Client: How does a nanobody hold a surface crowded with carboxylates, yet greasy in places and edged by a strand? The target is a DNA repair protein from Tenacibaculum, possibly one domain of it.

Target: MENNILKHKGYFGSIDIDFNENILFGKIIDIDDLVNYEAKTPSELKKVFLEAVEDYLDTCKEIGKIL
Starting nanobody: QVQLQESGGGLVQAGGSLRLSCAKSGRDERIHRMGWFRQAPGKEREFVAAIRWVRGTTNYADSVKGRFTILRDKGMNTAYLQMNSLEPEDTAVYYCAARTYVGPDPTKFDFWGQGTQVTVSS

The predicted pose of the binder on its target:
Amino acid sequence: MENNILKHKGYFGSIDIDFNENILFGKIIDIDDLVNYEAKTPSELKKVFLEAVEDYLDTCKEIGKIL
Amino acid sequence: QVQLQESGGGLVQAGGSLRLSCAKSGRDERIHRMGWFRQAPGKEREFVAAIRWVRGTTNYADSVKGRFTILRDKGMNTAYLQMNSLEPEDTAVYYCAARTYVGPDPTKFDFWGQGTQVTVSS
């Protein structure tokens, strides 16, 4: 029971903590590319996850990758 | 790992123009943002320009706005810095930078080139 996953346009993102650098980070789950994000606060993390999904979708469209 | 190679530096007279290039090579990692920084002798490295790789959105330091233009060619994996109306104060080592993760600070980068010298004479 956790709100420990990000969701946007049908994509999900992980949420992790790097205690040494004091950052939140993650990646888009269940895709065959590596799309990472990081931020210092939960609200920033949600914003950068959204940006990461949008950048991924734009890239896929440009190269013709079927989603 | 991402590898960055700058080229195009040199000596130019004040008022002149120069174009720097930064070729990205290495592993096939997705680039989120590329940018340029510079460091004059005795000064801290400072942000010059950045570009979002896919969308093309740009950011510039106030000191170069209107004179410098950052460009990218995704097909050639290359970023450029077009420098016009150069002034002696633009003299510095210019560093290319890249970032593969998405983050909130447009001036934070993880991968760096070795730098290329730009010298603007009066």
């Amino acid at each position: 029971m956790e709100n420990n996953i990000l969701k946007h346009k049908g994509y999900f993102g992980s949420i992790d903590i790097d205690f040494n650098e004091n950052i939140l980070f993650g990646k888009i789950i269940d895709i065959d590319d590596l799309v990472n994000y990081e931020a210092k606060t939960p609200s920033e993390l949600k914003k950068v996850f959204l940006e990461a999904v949008e950048d991924y979708l734009d890239t896929c469209k440009e190269i013709g990758k079927i989603l | 790992q991402v590898q960055l190679q700058e080229s195009g530096g040199g000596l130019v007279q004040a008022g002149g123009s120069l174009r720097l290039s930064c070729a990205k090579s290495g592993r096939d990692e997705r680039i989120h943002r590329m940018g340029w920084f510079r460091q004059a002798p005795g000064k801290e490295r400072e942000f010059v320009a950045a570009i979002r790789w896919v969308r093309g959105t740009t950011n510039y330091a106030d000191s170069v706005k209107g004179r410098f233009t950052i460009l990218r060619d995704k097909g050639m994996n290359t970023a450029y810095l077009q420098m016009n109306s150069l002034e002696p104060e633009d003299t510095a080592v210019y560093y290319c930078a890249a970032r593969t993760y998405v983050g909130p600070d447009p001036t934070k980068f993880d991968f760096w080139g070795q730098g290329t010298q730009v010298t603007v004479s009066s």

Consultant: That mix is the problem. The target's helices present Glu44, Glu51, Asp55, Asp58 and Glu62, which invite positive charge, while Val48 and Ala52 offer a small nonpolar patch. Beside them, strand residues Asn36 to Glu38 have backbone groups to pair with. The starting binder answers with arginines in CDR1 and CDR2, and with CDR3 residues Tyr101, Val102 and Pro104 along the strand and the patch. Numbering runs sequentially along each chain. Both the structures and the binding outcomes here are computed from modelled complexes, not measured.

Client: So if I introduce Val102Phe in CDR3, does predicted binding go down?

Consultant: No, it is predicted to hold steady, so the starting design remains the incumbent. Val102 pairs backbone to backbone with target Asn36 and Glu38, and its side chain rests on Tyr37, Val48 and Ala52. Phe102 keeps the pairing and Tyr37 and Ala52, but trades Val48 for Val35, Glu51 and Asp55. Probably the larger nonpolar ring just swaps one set of neighbors for another.

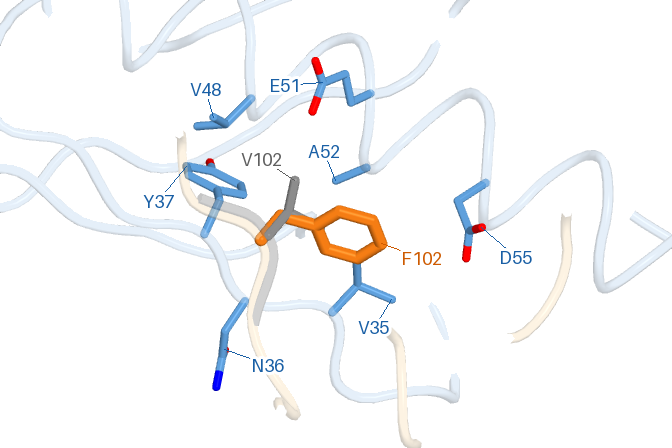
Val102Phe, with the old side chain in gray, the new one in orange, and target residues including Asn36, Tyr37, Val48 and Ala52 in blue. The close-ups each come from a single predicted structure, whose polar contacts are dashed; the description keeps to bonds found in a majority of the models.

Client: If His32Tyr were made in CDR1, would you call the result a stronger or weaker predicted binder?

Consultant: Stronger, by a large predicted margin, and it becomes the incumbent. His32 makes a hydrogen bond to target Asp55; Tyr32 instead lies against both Glu51 and Asp55. The binder's Arg30 also shifts, giving up its salt bridge with Asp33 for contacts with Val35 and Asp55. The likely reason is the larger aromatic surface of tyrosine, and as the only mutation, it earns the credit.

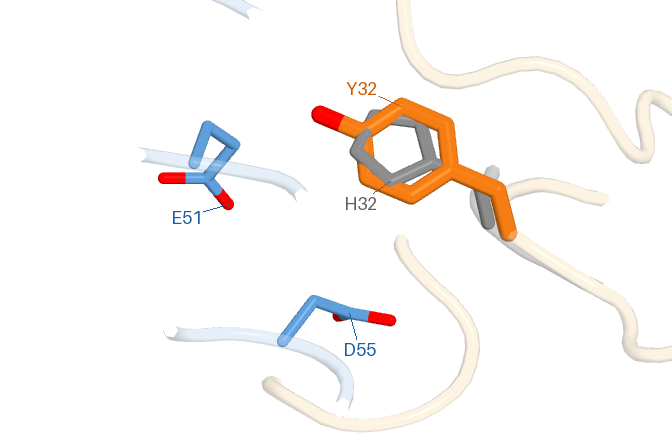
His32Tyr beside target residues Glu51 and Asp55.

Client: Where does the Tyr32Gly + Val54Thr + Arg99Lys + Tyr101Arg variant stand relative to the running best in predicted binding to the target?

Consultant: Far behind the incumbent, by prediction. In the incumbent, Tyr32 covers Glu51 and Asp55, Val54 in CDR2 touches Asp58 and Thr59, Arg99 forms a salt bridge with Glu38, and Tyr101 lies along Asn36, Tyr37 and Glu38. The model gives no trustworthy placement for the four replacements. Glycine has no side chain to replace the tyrosine ring, which may contribute, but the mutations can't be told apart.

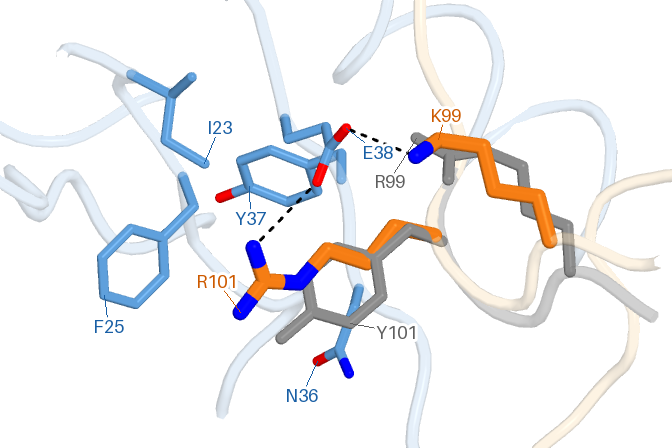
Tyr101Arg and Arg99Lys near target residues Asn36, Tyr37 and Glu38.

Client: Is the Tyr32Ile + Thr100Ser variant worth synthesizing if my goal is tighter predicted binding?

Consultant: No, it is expected to bind far worse. The incumbent's Tyr32 sits on Glu51 and Asp55, while Thr100 in CDR3 only grazes Asn36. Neither new side chain is placed reliably. Isoleucine lacks both the ring and the hydroxyl of tyrosine, a plausible handicap beside two acids, though the pairing leaves the serine's share unknown.

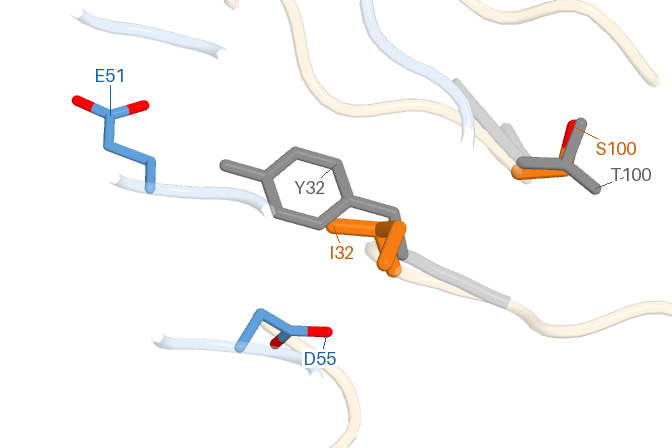
Tyr32Ile and Thr100Ser, with target residues Glu51 and Asp55 drawn.

Client: Does the Tyr32His + Val54Gly variant show enhanced predicted affinity over the running best?

Consultant: No, its predicted affinity is much diminished. His32 retains only a slight touch on Asp55, and Gly54 only a slight one on Thr59, where Val54 also met Asp58. Arg30 swings back from Asp55 to a salt bridge with Asp33, and Glu29 picks up contact with Leu34. Both new side chains are smaller, so lost contact surface is a fair inference, but the loss can't be divided between them.

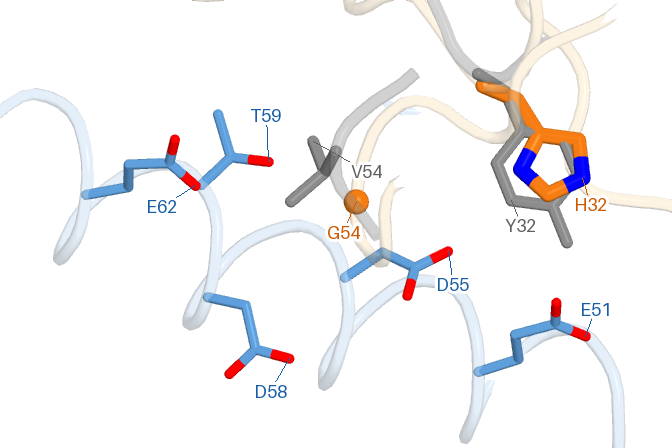
Val54Gly and Tyr32His near target residues Glu51, Asp55, Asp58 and Thr59.

Client: Is Arg55Ser + Tyr101Arg + Val102Glu + Gly103Thr favourable or unfavourable for predicted binding?

Consultant: Unfavourable, and strongly so in the prediction. The incumbent has Arg55 in a salt bridge with Asp58, Tyr101 and Val102 along the strand, and Gly103 just brushing Glu38 and Val48. None of these contacts can be read with confidence in the variant. Glu102 would put a negative charge where valine meets a nonpolar patch near Glu51, a likely penalty, but four simultaneous mutations hide each one's part.

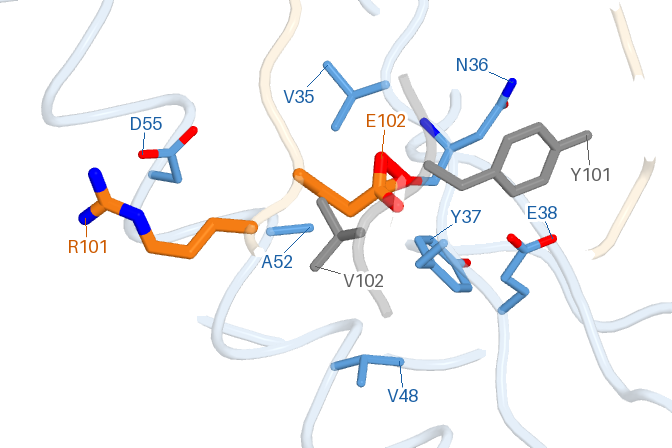
Val102Glu and Tyr101Arg against target residues including Asn36, Tyr37, Glu38 and Val48.

Client: And if I introduce Tyr32Glu alone, does predicted binding go down?

Consultant: Yes, it is predicted to drop, plainly though not drastically. Tyr32 rests on Glu51 and Asp55; Glu32 keeps no lasting contact with the target. Arg30 loses its salt bridge with Asp55, while Arg55 gains one there and Pro104 touches Ala39. Like charges probably repel, since the new glutamate faces two acids. This time the effect belongs to position 32 alone.

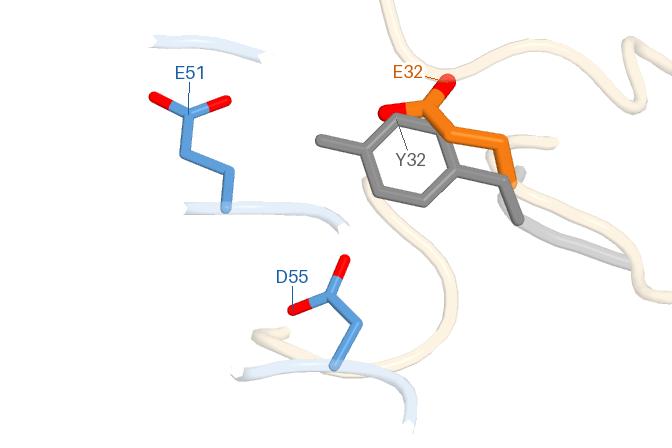
Tyr32Glu beside target residues Glu51 and Asp55.

Client: If Arg55Pro + Arg99Thr + Tyr101Gly + Gly103Asn were made, is the result a stronger or weaker predicted binder?

Consultant: Much weaker, by prediction. Arg55 and Arg99 supply salt bridges to Asp58 and Glu38, Tyr101 covers Asn36, Tyr37 and Glu38, and Gly103 makes only marginal contact. The variant's own contacts remain uncertain. Proline and threonine carry no positive charge to offer those acids, which may explain part of the loss, though no single mutation can be blamed.

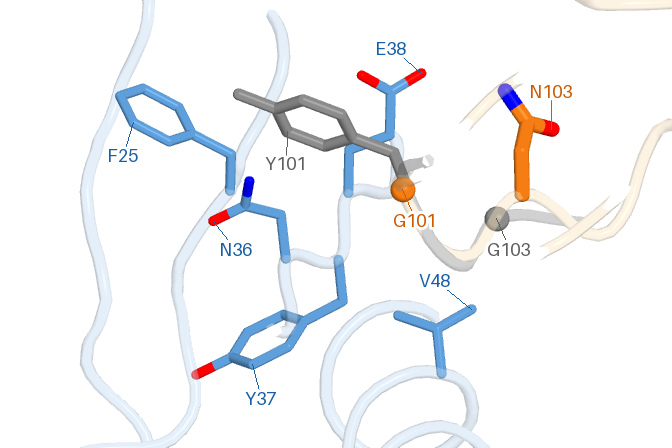
Tyr101Gly and Gly103Asn laid onto the earlier design's pose, near target residues Asn36, Tyr37, Glu38 and Val48.

Client: Where would Val102Ile + Pro104Phe stand against the running best?

Consultant: Far behind it in the prediction. Val102 pairs with the strand backbone and meets Tyr37, Val48, Glu51 and Ala52; Pro104 sits on Glu44. The model can't settle where Ile102 and Phe104 go. Both are bulkier, but Phe102 alone was neutral in the starting design, so size at position 102 is not an obvious culprit. The contacts leave the cause open.

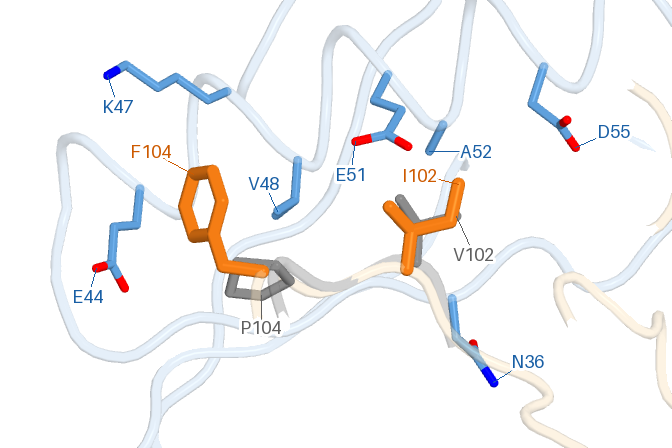
Val102Ile and Pro104Phe among target residues including Asn36, Glu44, Val48 and Ala52.

Client: Is Arg30Glu + Tyr32Phe + Val54Ile + Thr100Val worth synthesizing, if the aim is a better predicted affinity?

Consultant: No, it is expected to bind far worse. The incumbent's Arg30 holds Asp55 through a salt bridge and also reaches Val35 and Thr59. Tyr32 and Val54 cover nearby helix residues, and Thr100 just meets Asn36. The replacements have no dependable placement. Reversing the charge at position 30 beside target acids is a likely cost, but the other three mutations may matter too.

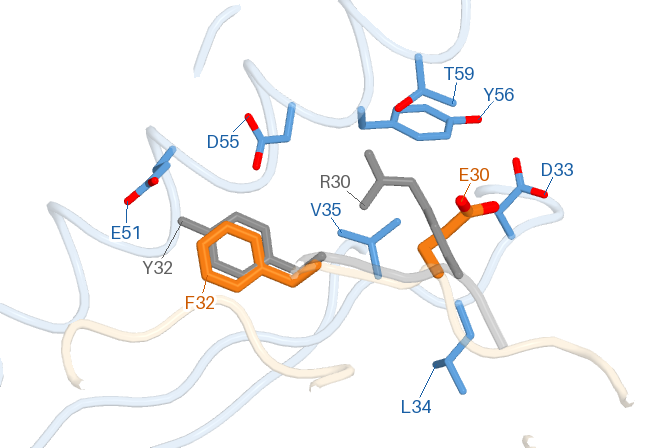
Arg30Glu and Tyr32Phe near target residues including Asp33, Leu34, Asp55 and Thr59.

Client: Does Arg55Lys + Tyr101Thr show enhanced predicted affinity over the running best?

Consultant: Yes, enhanced in the prediction, and it becomes the incumbent. Thr101 still lies against Asn36, Tyr37 and Glu38, as Tyr101 did. Lys55, however, has no lasting contact in place of arginine's salt bridge with Asp58. Arg30 gains Thr59 but gives up contacts with Val35 and Asp55. These changes don't explain the improvement, and the trial doesn't show which mutation brings it.

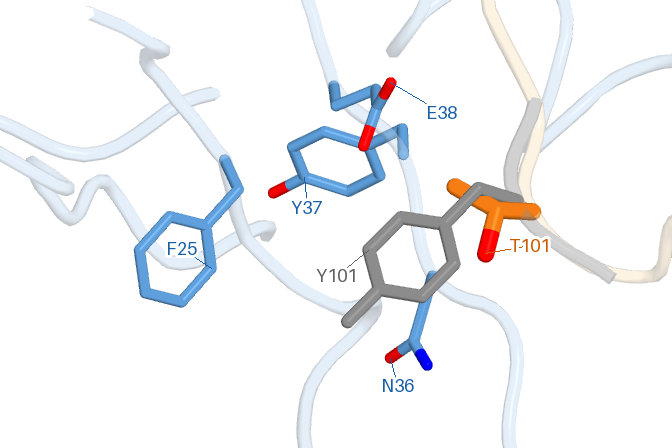
Tyr101Thr alongside target residues Asn36, Tyr37 and Glu38.

Client: Is Glu29His + Pro104Leu favourable or unfavourable?

Consultant: Favourable, by prediction, and the pair is carried forward as the incumbent. Leu104 still touches Glu44 and now reaches Lys47 and Val48 as well. Position 29 has no stable contact before or after, and Tyr32 loses a hydrogen bond to Glu51. Leucine's flexible nonpolar side chain plausibly suits Val48, but removing a negative charge at position 29 could also help, so the credit stays shared.

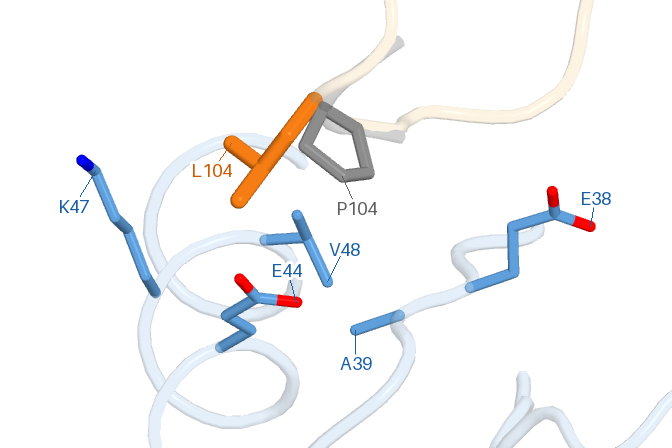
Pro104Leu near target residues Glu44, Lys47 and Val48.

Client: So if I introduce Asp28Thr + Ile31Val + Thr101Val + Gly103Ser, does predicted binding go down?

Consultant: No, it is predicted to go up, and this variant becomes the incumbent. Val101 keeps threonine's contacts with Asn36, Tyr37 and Glu38, and Ser103 still only skims Glu38 and Val48. Positions 28 and 31 have no stable contact either way. Elsewhere, His29 gains a hydrogen bond to Asp33, Arg30 reaches Leu34, and Val54 touches Asp58. Those gains fit the improvement, but four mutations share it.

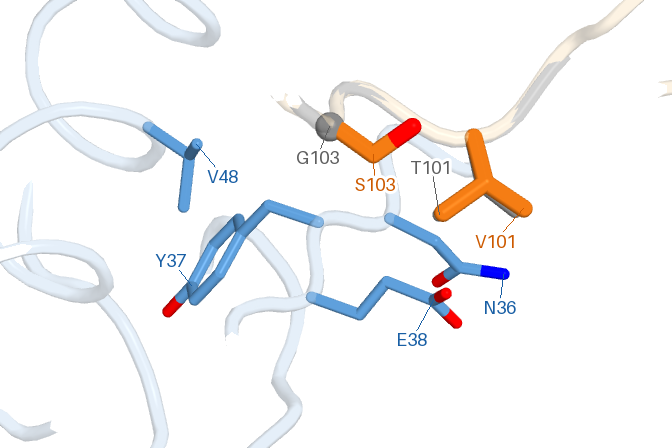
Thr101Val and Gly103Ser beside target residues Asn36, Tyr37, Glu38 and Val48.

Client: Would Arg30Leu + Val54Pro + Thr100Val + Val101Ala give a stronger or weaker predicted binder?

Consultant: Far weaker, by prediction. The incumbent's Arg30 side chain hydrogen-bonds to the backbone of Leu34 and lies against that residue. Val54 meets Asp58, Thr100 lightly touches Asn36, and Val101 covers the strand. The variant's contacts are too uncertain to read. Leucine can't form arginine's hydrogen bond, a reasonable partial explanation, but the four effects remain tangled.

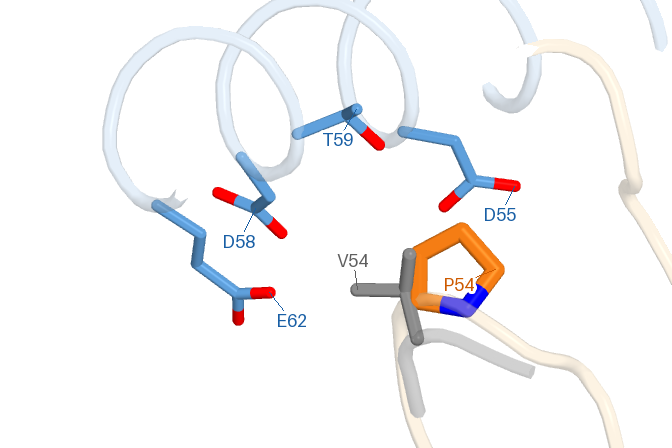
Val54Pro near target residues Asp55, Asp58, Thr59 and Glu62.

Client: Where does Arg30Pro + Leu104Tyr stand relative to the running best?

Consultant: Far behind, according to the prediction. Tyr104 keeps leucine's contacts with Glu44 and Val48 and adds Lys47. Pro30 retains only a trace of contact with Leu34, and His29 loses its hydrogen bond to Asp33. Proline has neither arginine's charge nor its hydrogen-bonding side chain, so the visible losses point toward position 30, without clearing Tyr104.

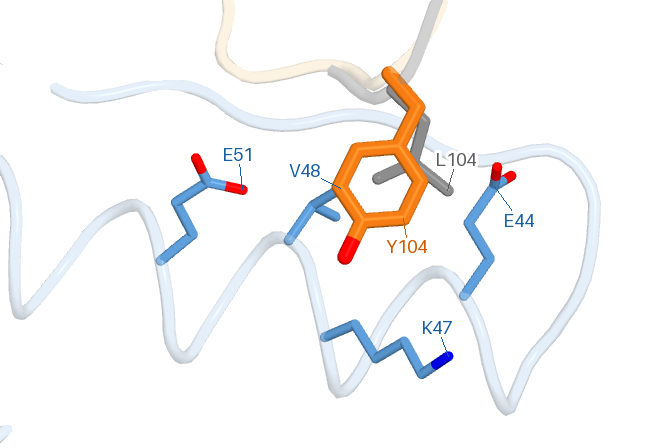
Leu104Tyr near target residues Glu44, Lys47, Val48 and Glu51.

Client: Is Arg30Lys + Leu104Ile worth synthesizing if I want a gain in predicted binding?

Consultant: Probably not; predicted binding looks unchanged, and the incumbent stays. Lys30 keeps the hydrogen bond to the backbone of Leu34 and adds a salt bridge with Asp33, while His29 loses its hydrogen bond to Asp33. Ile104 holds Glu44 and Val48 just as leucine did. Both swaps preserve the basic character of the side chain, positive at 30 and nonpolar at 104, which likely explains the steady result.

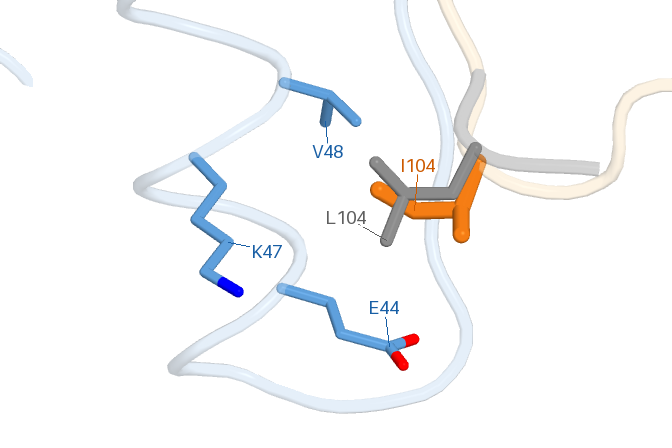
Leu104Ile beside target residues Glu44, Lys47 and Val48.

Client: Which design is best overall, then?

Consultant: The one carrying Asp28Thr, Glu29His, Ile31Val, His32Tyr, Arg55Lys, Tyr101Val, Gly103Ser and Pro104Leu. It is predicted to bind far better than the starting nanobody, through a confidently modelled interface.

Best design: QVQLQESGGGLVQAGGSLRLSCAKSGRTHRVYRMGWFRQAPGKEREFVAAIRWVKGTTNYADSVKGRFTILRDKGMNTAYLQMNSLEPEDTAVYYCAARTVVSLDPTKFDFWGQGTQVTVSS

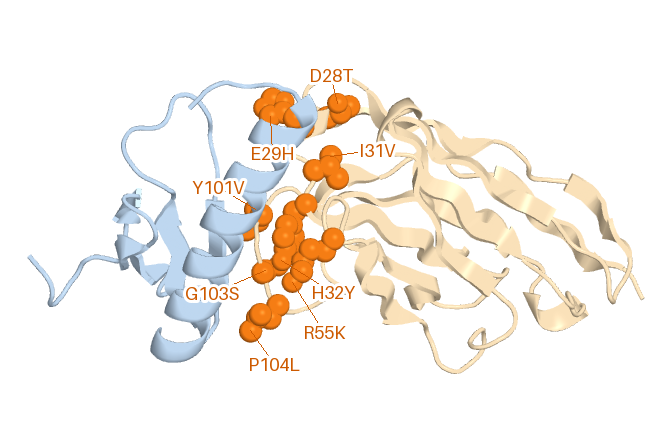
The whole final complex, with the target in pale blue, the binder in pale orange, and side chains that differ from the start as orange spheres.

Client: What does this target want from a binder?

Consultant: The predictions favor a tyrosine at position 32, against target Glu51 and Asp55. This is the best-supported lesson: histidine to tyrosine helps greatly by itself, and glutamate alone hurts. Glycine, isoleucine, histidine and phenylalanine all appear in much weaker variants, but always with other mutations.

In CDR3, position 102 pairs with the strand through its backbone while its side chain meets the nonpolar patch. Valine serves well and phenylalanine alone is neutral; isoleucine and glutamate appear only in losing combinations. Position 101 accepts threonine and then valine within improving combinations, while arginine, glycine and alanine sit in losing ones. At 104, leucine arrives with an improvement and isoleucine in a neutral pair. Phenylalanine and tyrosine come with large losses, so a modest aliphatic side chain looks safest there.

Positive charge belongs at position 30: arginine works and lysine appears in a neutral pair, while glutamate, leucine and proline all accompany large losses. Arg99 faces Glu38, and replacing it with lysine or threonine occurs only in losing groups. Arg52, Lys74 and Lys108 also form modelled salt bridges with target acids, but no trial tests them. Not every charged contact is essential, since Lys55 loses arginine's salt bridge within an improving pair.

Val54 is best left alone for now, as all four of its replacements fall in losing groups. Above all, avoid placing negative charge against the target's acidic helix, and change few contact positions at once: several of the large predicted losses can't be traced to any one mutation.